The binder covers a patch of the putative peroxiredoxin Bcp made up of the start of a helix, a pair of strands with exposed aromatic side chains, and several surrounding lysines and arginines. Every structure and binding effect described here is a computational prediction, not a measurement.

Target sequence: MNPLSVGNQAPAFTLLNQQEKFVSLSDFRGKKVLIYFYPKALTPGCTTQACGLRDSKSELDVLGLVVLGISPDAPKKLAQFIEKKELNFTLLSDPDHQVAEQFGVWGEKKFMGRTYDGIHRISFLINESGTIMQVFDKFKIKDHHQMIIDYLRSL

Starting minibinder, 87 residues: GEPFHFDVDFVLDAFLEFGLTQAERRRLYDFLREQVKARPQYRGRLEAVREALESGDAQRFFDAFAGFMYQAEGDESFLRAFKKEFQ

Modelled complex:
Amino acid sequence: MNPLSVGNQAPAFTLLNQQEKFVSLSDFRGKKVLIYFYPKALTPGCTTQACGLRDSKSELDVLGLVVLGISPDAPKKLAQFIEKKELNFTLLSDPDHQVAEQFGVWGEKKFMGRTYDGIHRISFLINESGTIMQVFDKFKIKDHHQMIIDYLRSL
Amino acid sequence: GEPFHFDVDFVLDAFLEFGLTQAERRRLYDFLREQVKARPQYRGRLEAVREALESGDAQRFFDAFAGFMYQAEGDESFLRAFKKEFQ
Repeated sequence: MNPLSVGNQAPAFTLLNQQEKFVSLSDFRGKKVLIYFYPKALTPGCTTQACGLRDSKSELDVLGLVVLGISPDAPKKLAQFIEKKELNFTLLSDPDHQVAEQFGVWGEKKFMGRTYDGIHRISFLINESGTIMQVFDKFKIKDHHQMIIDYLRSL
Repeated sequence: GEPFHFDVDFVLDAFLEFGLTQAERRRLYDFLREQVKARPQYRGRLEAVREALESGDAQRFFDAFAGFMYQAEGDESFLRAFKKEFQ
């Protein structure tokens, strides 16, 4: 697993959102974009992470940030996640993990002495021109939203 | 010196993503049972995990295990033992 670095151009992509509408990264040219990768909708950690961003939405909006969550879940599962947890930002479906591979976040994971391939919980902050300006790869899930706010305020 | 770091939510997501066999669930239960000998506050949670293990139902086991781990989230000595054994 080899995540993209600060200074790289974010790969172009078009994915279906929770309403089965196409969303392209280029739709957000001119705004800062957070792309956060997570393994699976409605699990405890993914829920904690998403709810933290939800609760921070007004502050993130003031800071000029668009949030896009990407996982392999189908659009219907993403719609359920939004409905059940009252999420207020866009989730995108990457069912074959191809966008995750382009960002370098699909790879080997280990648990209880076994290995498997999966989504690494890594987030990318993309500037108004489509360049990666920060990578967030080490954090407590409950602190993820605050870490992003703190970073944006330090600019 | 480094600060101790452990994220229960991360572990629980790995549990669901990976999908444990019944033997691996038993190994987790055996570890919890040993830890509870010195930590009687967890006896109710341990019993729930045992019942879920005996059912053979992976989701029921996950729910009981998650309940245990969230109760233990502030228990550094337990979490260090868990990390040493499984991470």

Each design is built on the best one so far, the baseline, and compared with it. Substitutions are always in the binder.

The first design combines Asp13→Trp and Leu16→Val in helix 1. Asp13 hydrogen-bonds to target Thr43 and the backbone of Gly45 and Cys46, and forms a salt bridge with Arg121, while Leu16 rests against target Thr43 and Pro44. Predicted affinity goes down, and no reliable binding mode emerges. A carboxylate suits the exposed backbone NH groups at the start of a helix, and tryptophan probably cannot replace it, though valine may share the blame.

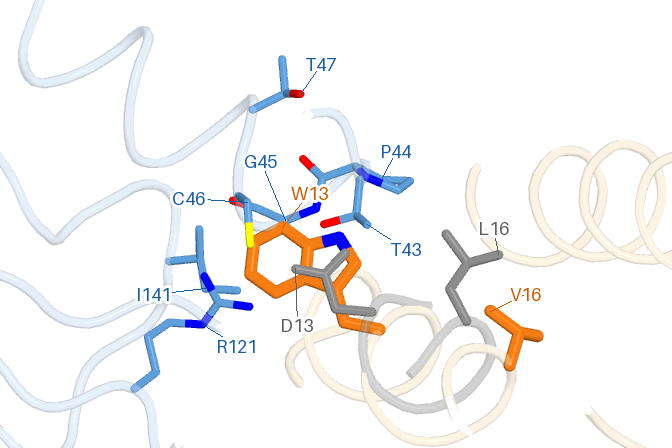
Asp13→Trp and Leu16→Val overlaid on the earlier pose, with old side chains gray, new ones orange, and target residues including Thr43, Pro44 and Arg121 blue. Only one of the repeated predictions is pictured each time, with dashes for its possible hydrogen bonds; a bond that most other predictions lack is treated as absent in the text.

Glu17→Gln changes a helix 1 residue that pairs with target Lys109 and hydrogen-bonds to Tyr116. This variant is predicted to show weaker binding than the baseline. Its placement is uncertain, but glutamine keeps roughly the same shape, so the lost charge is the likely cause.

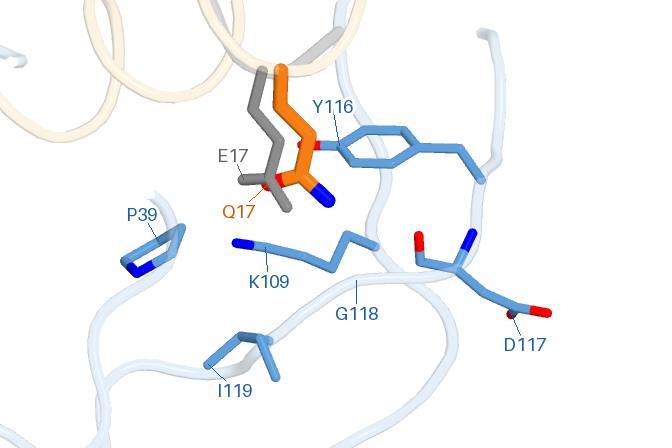
Glu17→Gln overlaid on the earlier pose, near target Pro39, Lys109 and Tyr116.

Asp13→Ala trims the aspartate to a methyl group, and Leu20→Ile alters a loop residue that grazes target Met112 and Arg114. As modeled, the pair appears to impair binding. There is no trustworthy pose to inspect, but alanine cannot make the aspartate's polar bonds, which may be explanation enough.

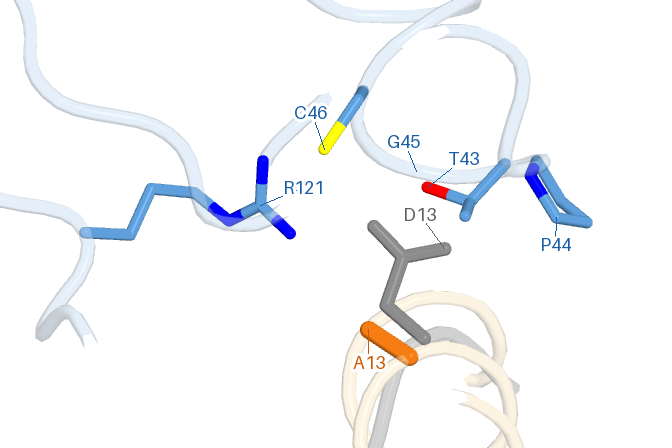
Asp13→Ala overlaid on the earlier pose, beside target Thr43, Gly45, Cys46 and Arg121.

Asp13→Glu lengthens the same acid by one carbon, alongside Ala48→Lys in helix 3, where the alanine has no lasting target contact. With both in place, predicted binding is weaker than for the baseline, and the pose is again unresolved. If position 13 is responsible, reach matters there as well as charge.

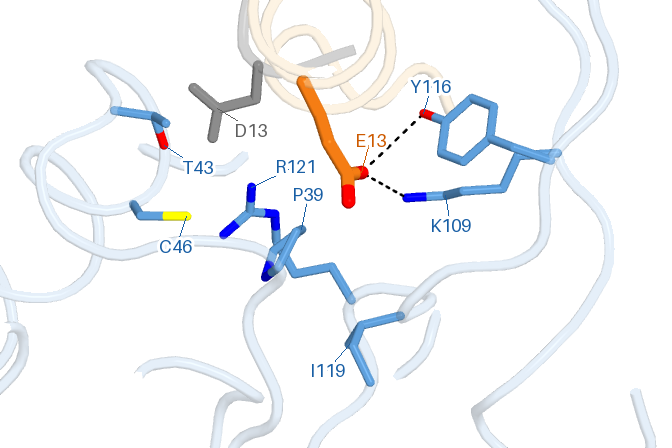
Asp13→Glu with target residues including Thr43, Cys46 and Arg121.

Next come Ala14→Ser in helix 1 and Phe62→Leu in helix 4, at residues lying against target Phe111 and Pro44, respectively. Predicted affinity stays about the same, so the baseline stands. Ser14 only brushes target Phe111 and Tyr116, and Leu62 makes no consistent contact, suggesting that neither original contact is essential.

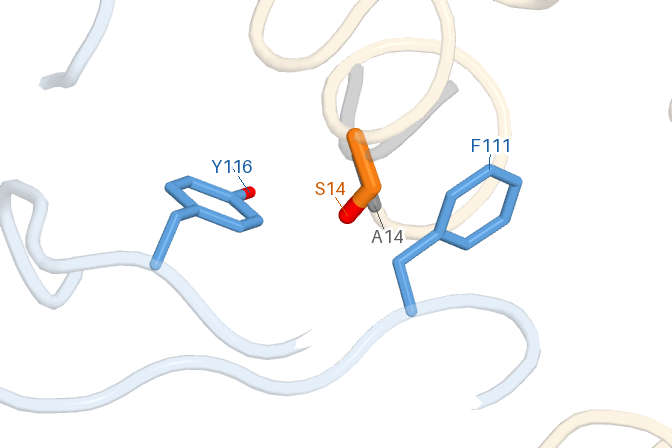
Ala14→Ser beside target Phe111 and Tyr116.

Asp9→Glu is paired with Leu16→Tyr. Asp9, in helix 1, touches target Gly45 and hydrogen-bonds to Thr48, while Leu16 covers target Thr43 and Pro44. Expected binding is on par with the baseline, and neither substitution is kept. Glu9 still bonds to target Thr48, and Tyr16 preserves the leucine's contacts while adding a backbone hydrogen bond with target Lys40. Both seem to do much the same job as before.

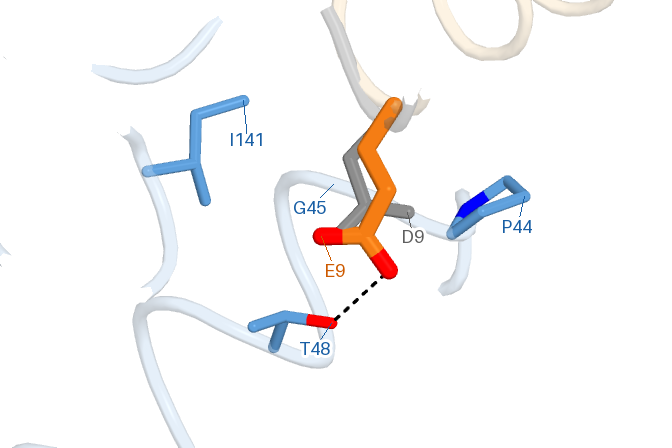
Asp9→Glu near target Pro44, Gly45, Thr48 and Ile141.

Asp7→Arg reverses the charge of a loop residue that sits against target Ile141 and hydrogen-bonds to its backbone. In the model this appears to impair binding, with no dependable pose. Arginine's side chain cannot accept that hydrogen bond, and target Arg121 and Lys140 may repel it.

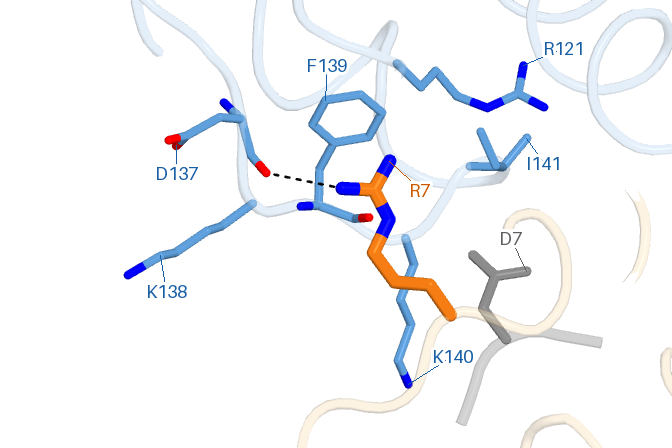
Asp7→Arg with target residues including Arg121, Lys140 and Ile141.

Phe10→Glu replaces a helix 1 ring that only skims target Arg121 and Ile141. With glutamate in place, predicted binding is far stronger, and this becomes the baseline. Glu10 settles against target Ile141, and binder Leu16 gains a backbone hydrogen bond with target Lys40. An acid probably suits this positively charged neighborhood better than a poorly packed ring does.

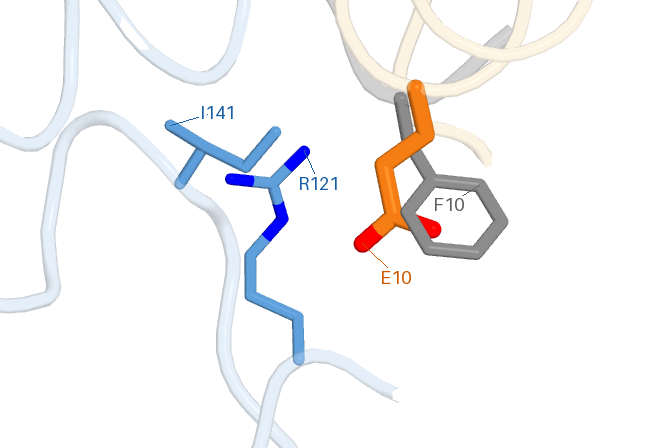
Phe10→Glu beside target Arg121 and Ile141.

On that background, Asp7→Leu and Asp9→Ala remove the acids that bond to the target's Ile141 backbone and Thr48. Predicted affinity goes down. The binder shifts, with Leu7 against target Arg121 and Ile141, and Ala9 also against Ile141. Contacts form with target Phe139 and Met112, but binder Glu10, Leu12 and Asp13 each lose some packing. One or both hydrogen bonds may have helped position helix 1.

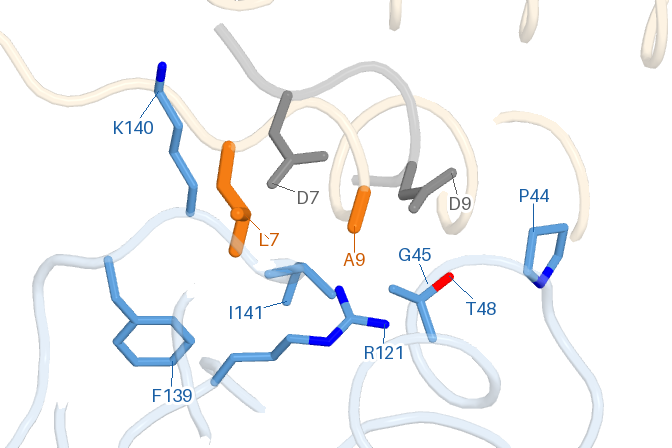
Asp7→Leu and Asp9→Ala near target Thr48, Arg121 and Ile141.

Asp13→Gln offers a neutral amide to target Thr43, Gly45, Cys46 and Arg121. The variant is expected to show weaker binding than the baseline. Gln13 leaves that site and merely grazes target Lys40, while the binder moves and its Asp7 and Asp9 switch to target Arg121 and Thr43. Other acids taking over these partners suggests that the site favors a carboxylate.

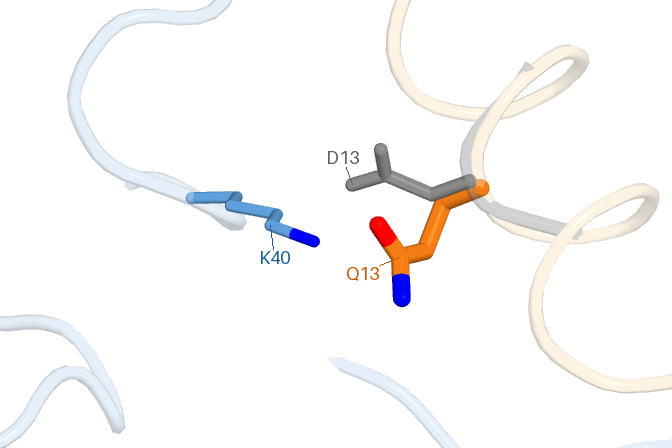
Asp13→Gln near target Lys40, with the old binder overlaid on the new pose.

Leu16→Met comes with Arg27→Met. Leu16 contacts target Lys40 and Thr43, and Arg27, in helix 2, lightly touches target Met112. The modeled pair appears to impair binding. Met16 keeps its predecessor's contacts and adds target Pro44, but Met27 has no stable partner. Binder Val11 also loses target Phe111, and binder Gly19 loses its backbone bond to target Arg114. These indirect losses may explain the drop, which cannot be assigned to either substitution alone.

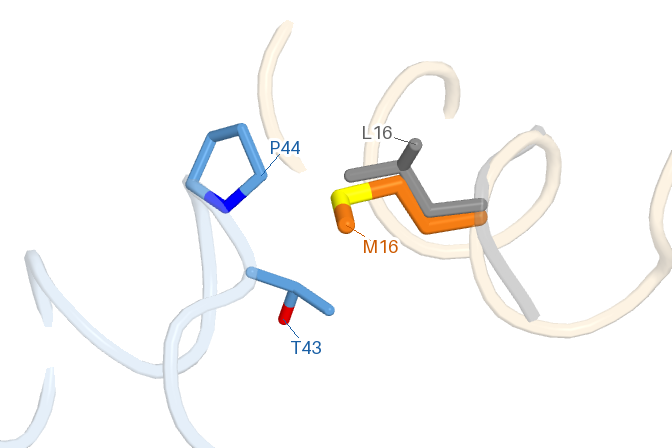
Leu16→Met beside target Thr43 and Pro44.

His5→Ser and Ala14→Gln change a loop residue that brushes target Phe139 and Lys140, and the alanine against target Phe111. With both in place, computed binding is stronger, and both carry forward. Ser5 makes no lasting contact, whereas Gln14 stays against target Phe111 and hydrogen-bonds to Tyr116 and the Lys110 backbone. Binder Arg27 also gains a bond to the target's Met112 backbone. Glutamine seems to reach polar groups that alanine and serine cannot.

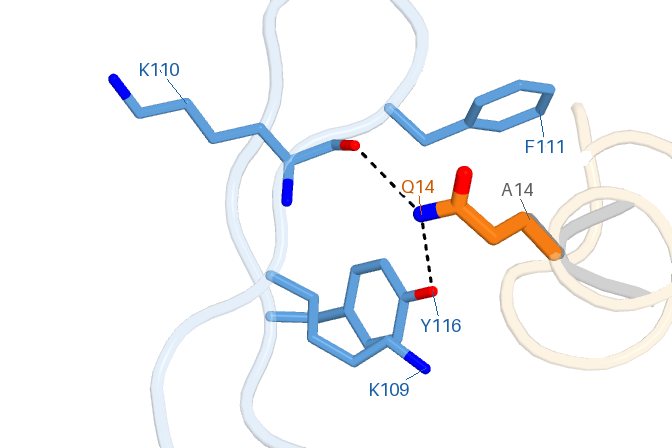
Ala14→Gln with target Lys109, Lys110, Phe111 and Tyr116.

Asp9→Leu puts a similarly sized hydrophobic side chain where the acid touches target Gly45 and bonds to Thr48. Predicted affinity goes up, and leucine joins the baseline. It nestles among target Pro44, Gly45, Thr48 and Ile141. This broader packing likely outweighs the lost hydrogen bond, something the earlier alanine may have been too small to do.

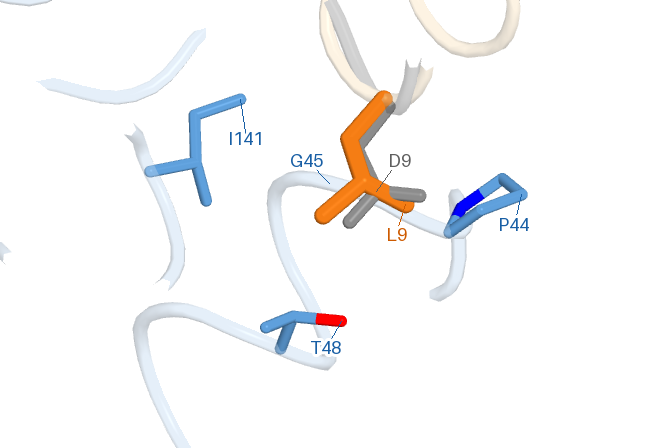
Asp9→Leu among target Pro44, Gly45, Thr48 and Ile141.

Ser5→His restores the original residue where serine has no regular partner. The variant is expected to bind on par with the baseline, so serine stays. Histidine finds no firm contact either, which points to Gln14 as the source of the gain when positions 5 and 14 change together.

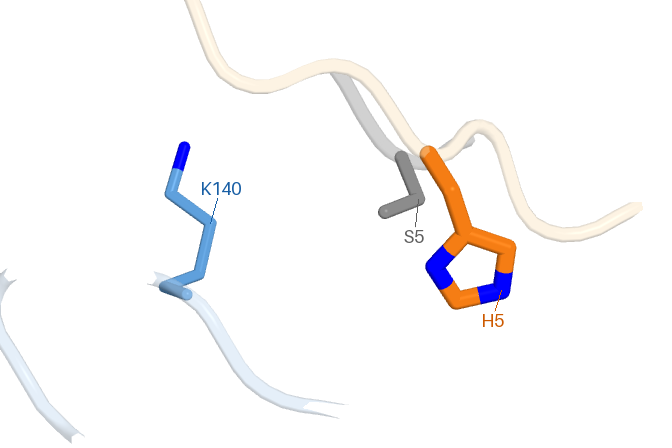
Ser5→His near target Lys140.

Phe15→Ala and Phe18→Ile remove two rings from helix 1. The first only grazes target Phe111, and the second lies across target Phe111, Arg114 and Tyr116. As modeled, the pair appears to enhance binding, and both are kept. Ala15 remains peripheral, while Ile18 retains all three partners and adds a backbone hydrogen bond with target Arg114. Binder Glu17 and Glu24 gain packing against target Pro39 and Met112, respectively, although binder Leu20 loses target Phe111 and Met112. Less bulk may let the helix seat better, but the two contributions cannot be separated.

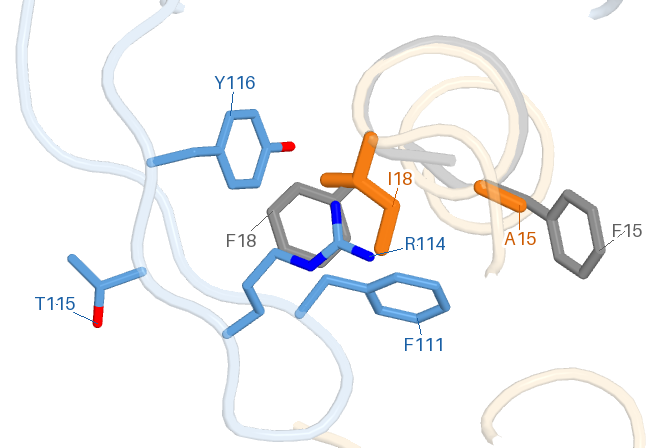
Phe15→Ala and Phe18→Ile near target Phe111, Arg114 and Tyr116.

The best design overall carries His5→Ser, Asp9→Leu, Phe10→Glu, Ala14→Gln, Phe15→Ala and Phe18→Ile. It is predicted to bind far better than the start, with a confidently modeled interface.

Final sequence: GEPFSFDVLEVLDQALEIGLTQAERRRLYDFLREQVKARPQYRGRLEAVREALESGDAQRFFDAFAGFMYQAEGDESFLRAFKKEFQ

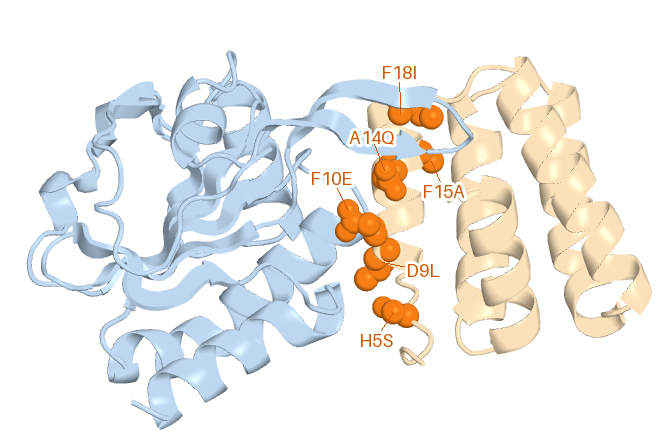
The final complex, with the target pale blue, the binder pale orange, and side chains that differ from the start as orange spheres.

The predictions favor a binder whose first helix and preceding loop present well-placed acids. Asp13 caps the target helix at Gly45 and Cys46 and joins binder Glu10 in pairing with target Arg121. Glu17 pairs with target Lys109, and Asp7 holds the target's Ile141 backbone.

Around those acids, the favored side chains are a leucine at 9 to span target Pro44 and Ile141, a glutamine at 14 to bond with the target's strands, and a compact isoleucine at 18, tested only together with alanine at 15. Leucine serves at 16, position 5 seems to matter little, and binder Glu24, Arg27, Leu28 and Phe86 surround target Met112. The predictions argue against replacing Asp13 even with glutamate, neutralizing Glu17, putting a positive charge at 7, or leaving a loosely packed aromatic ring at 10.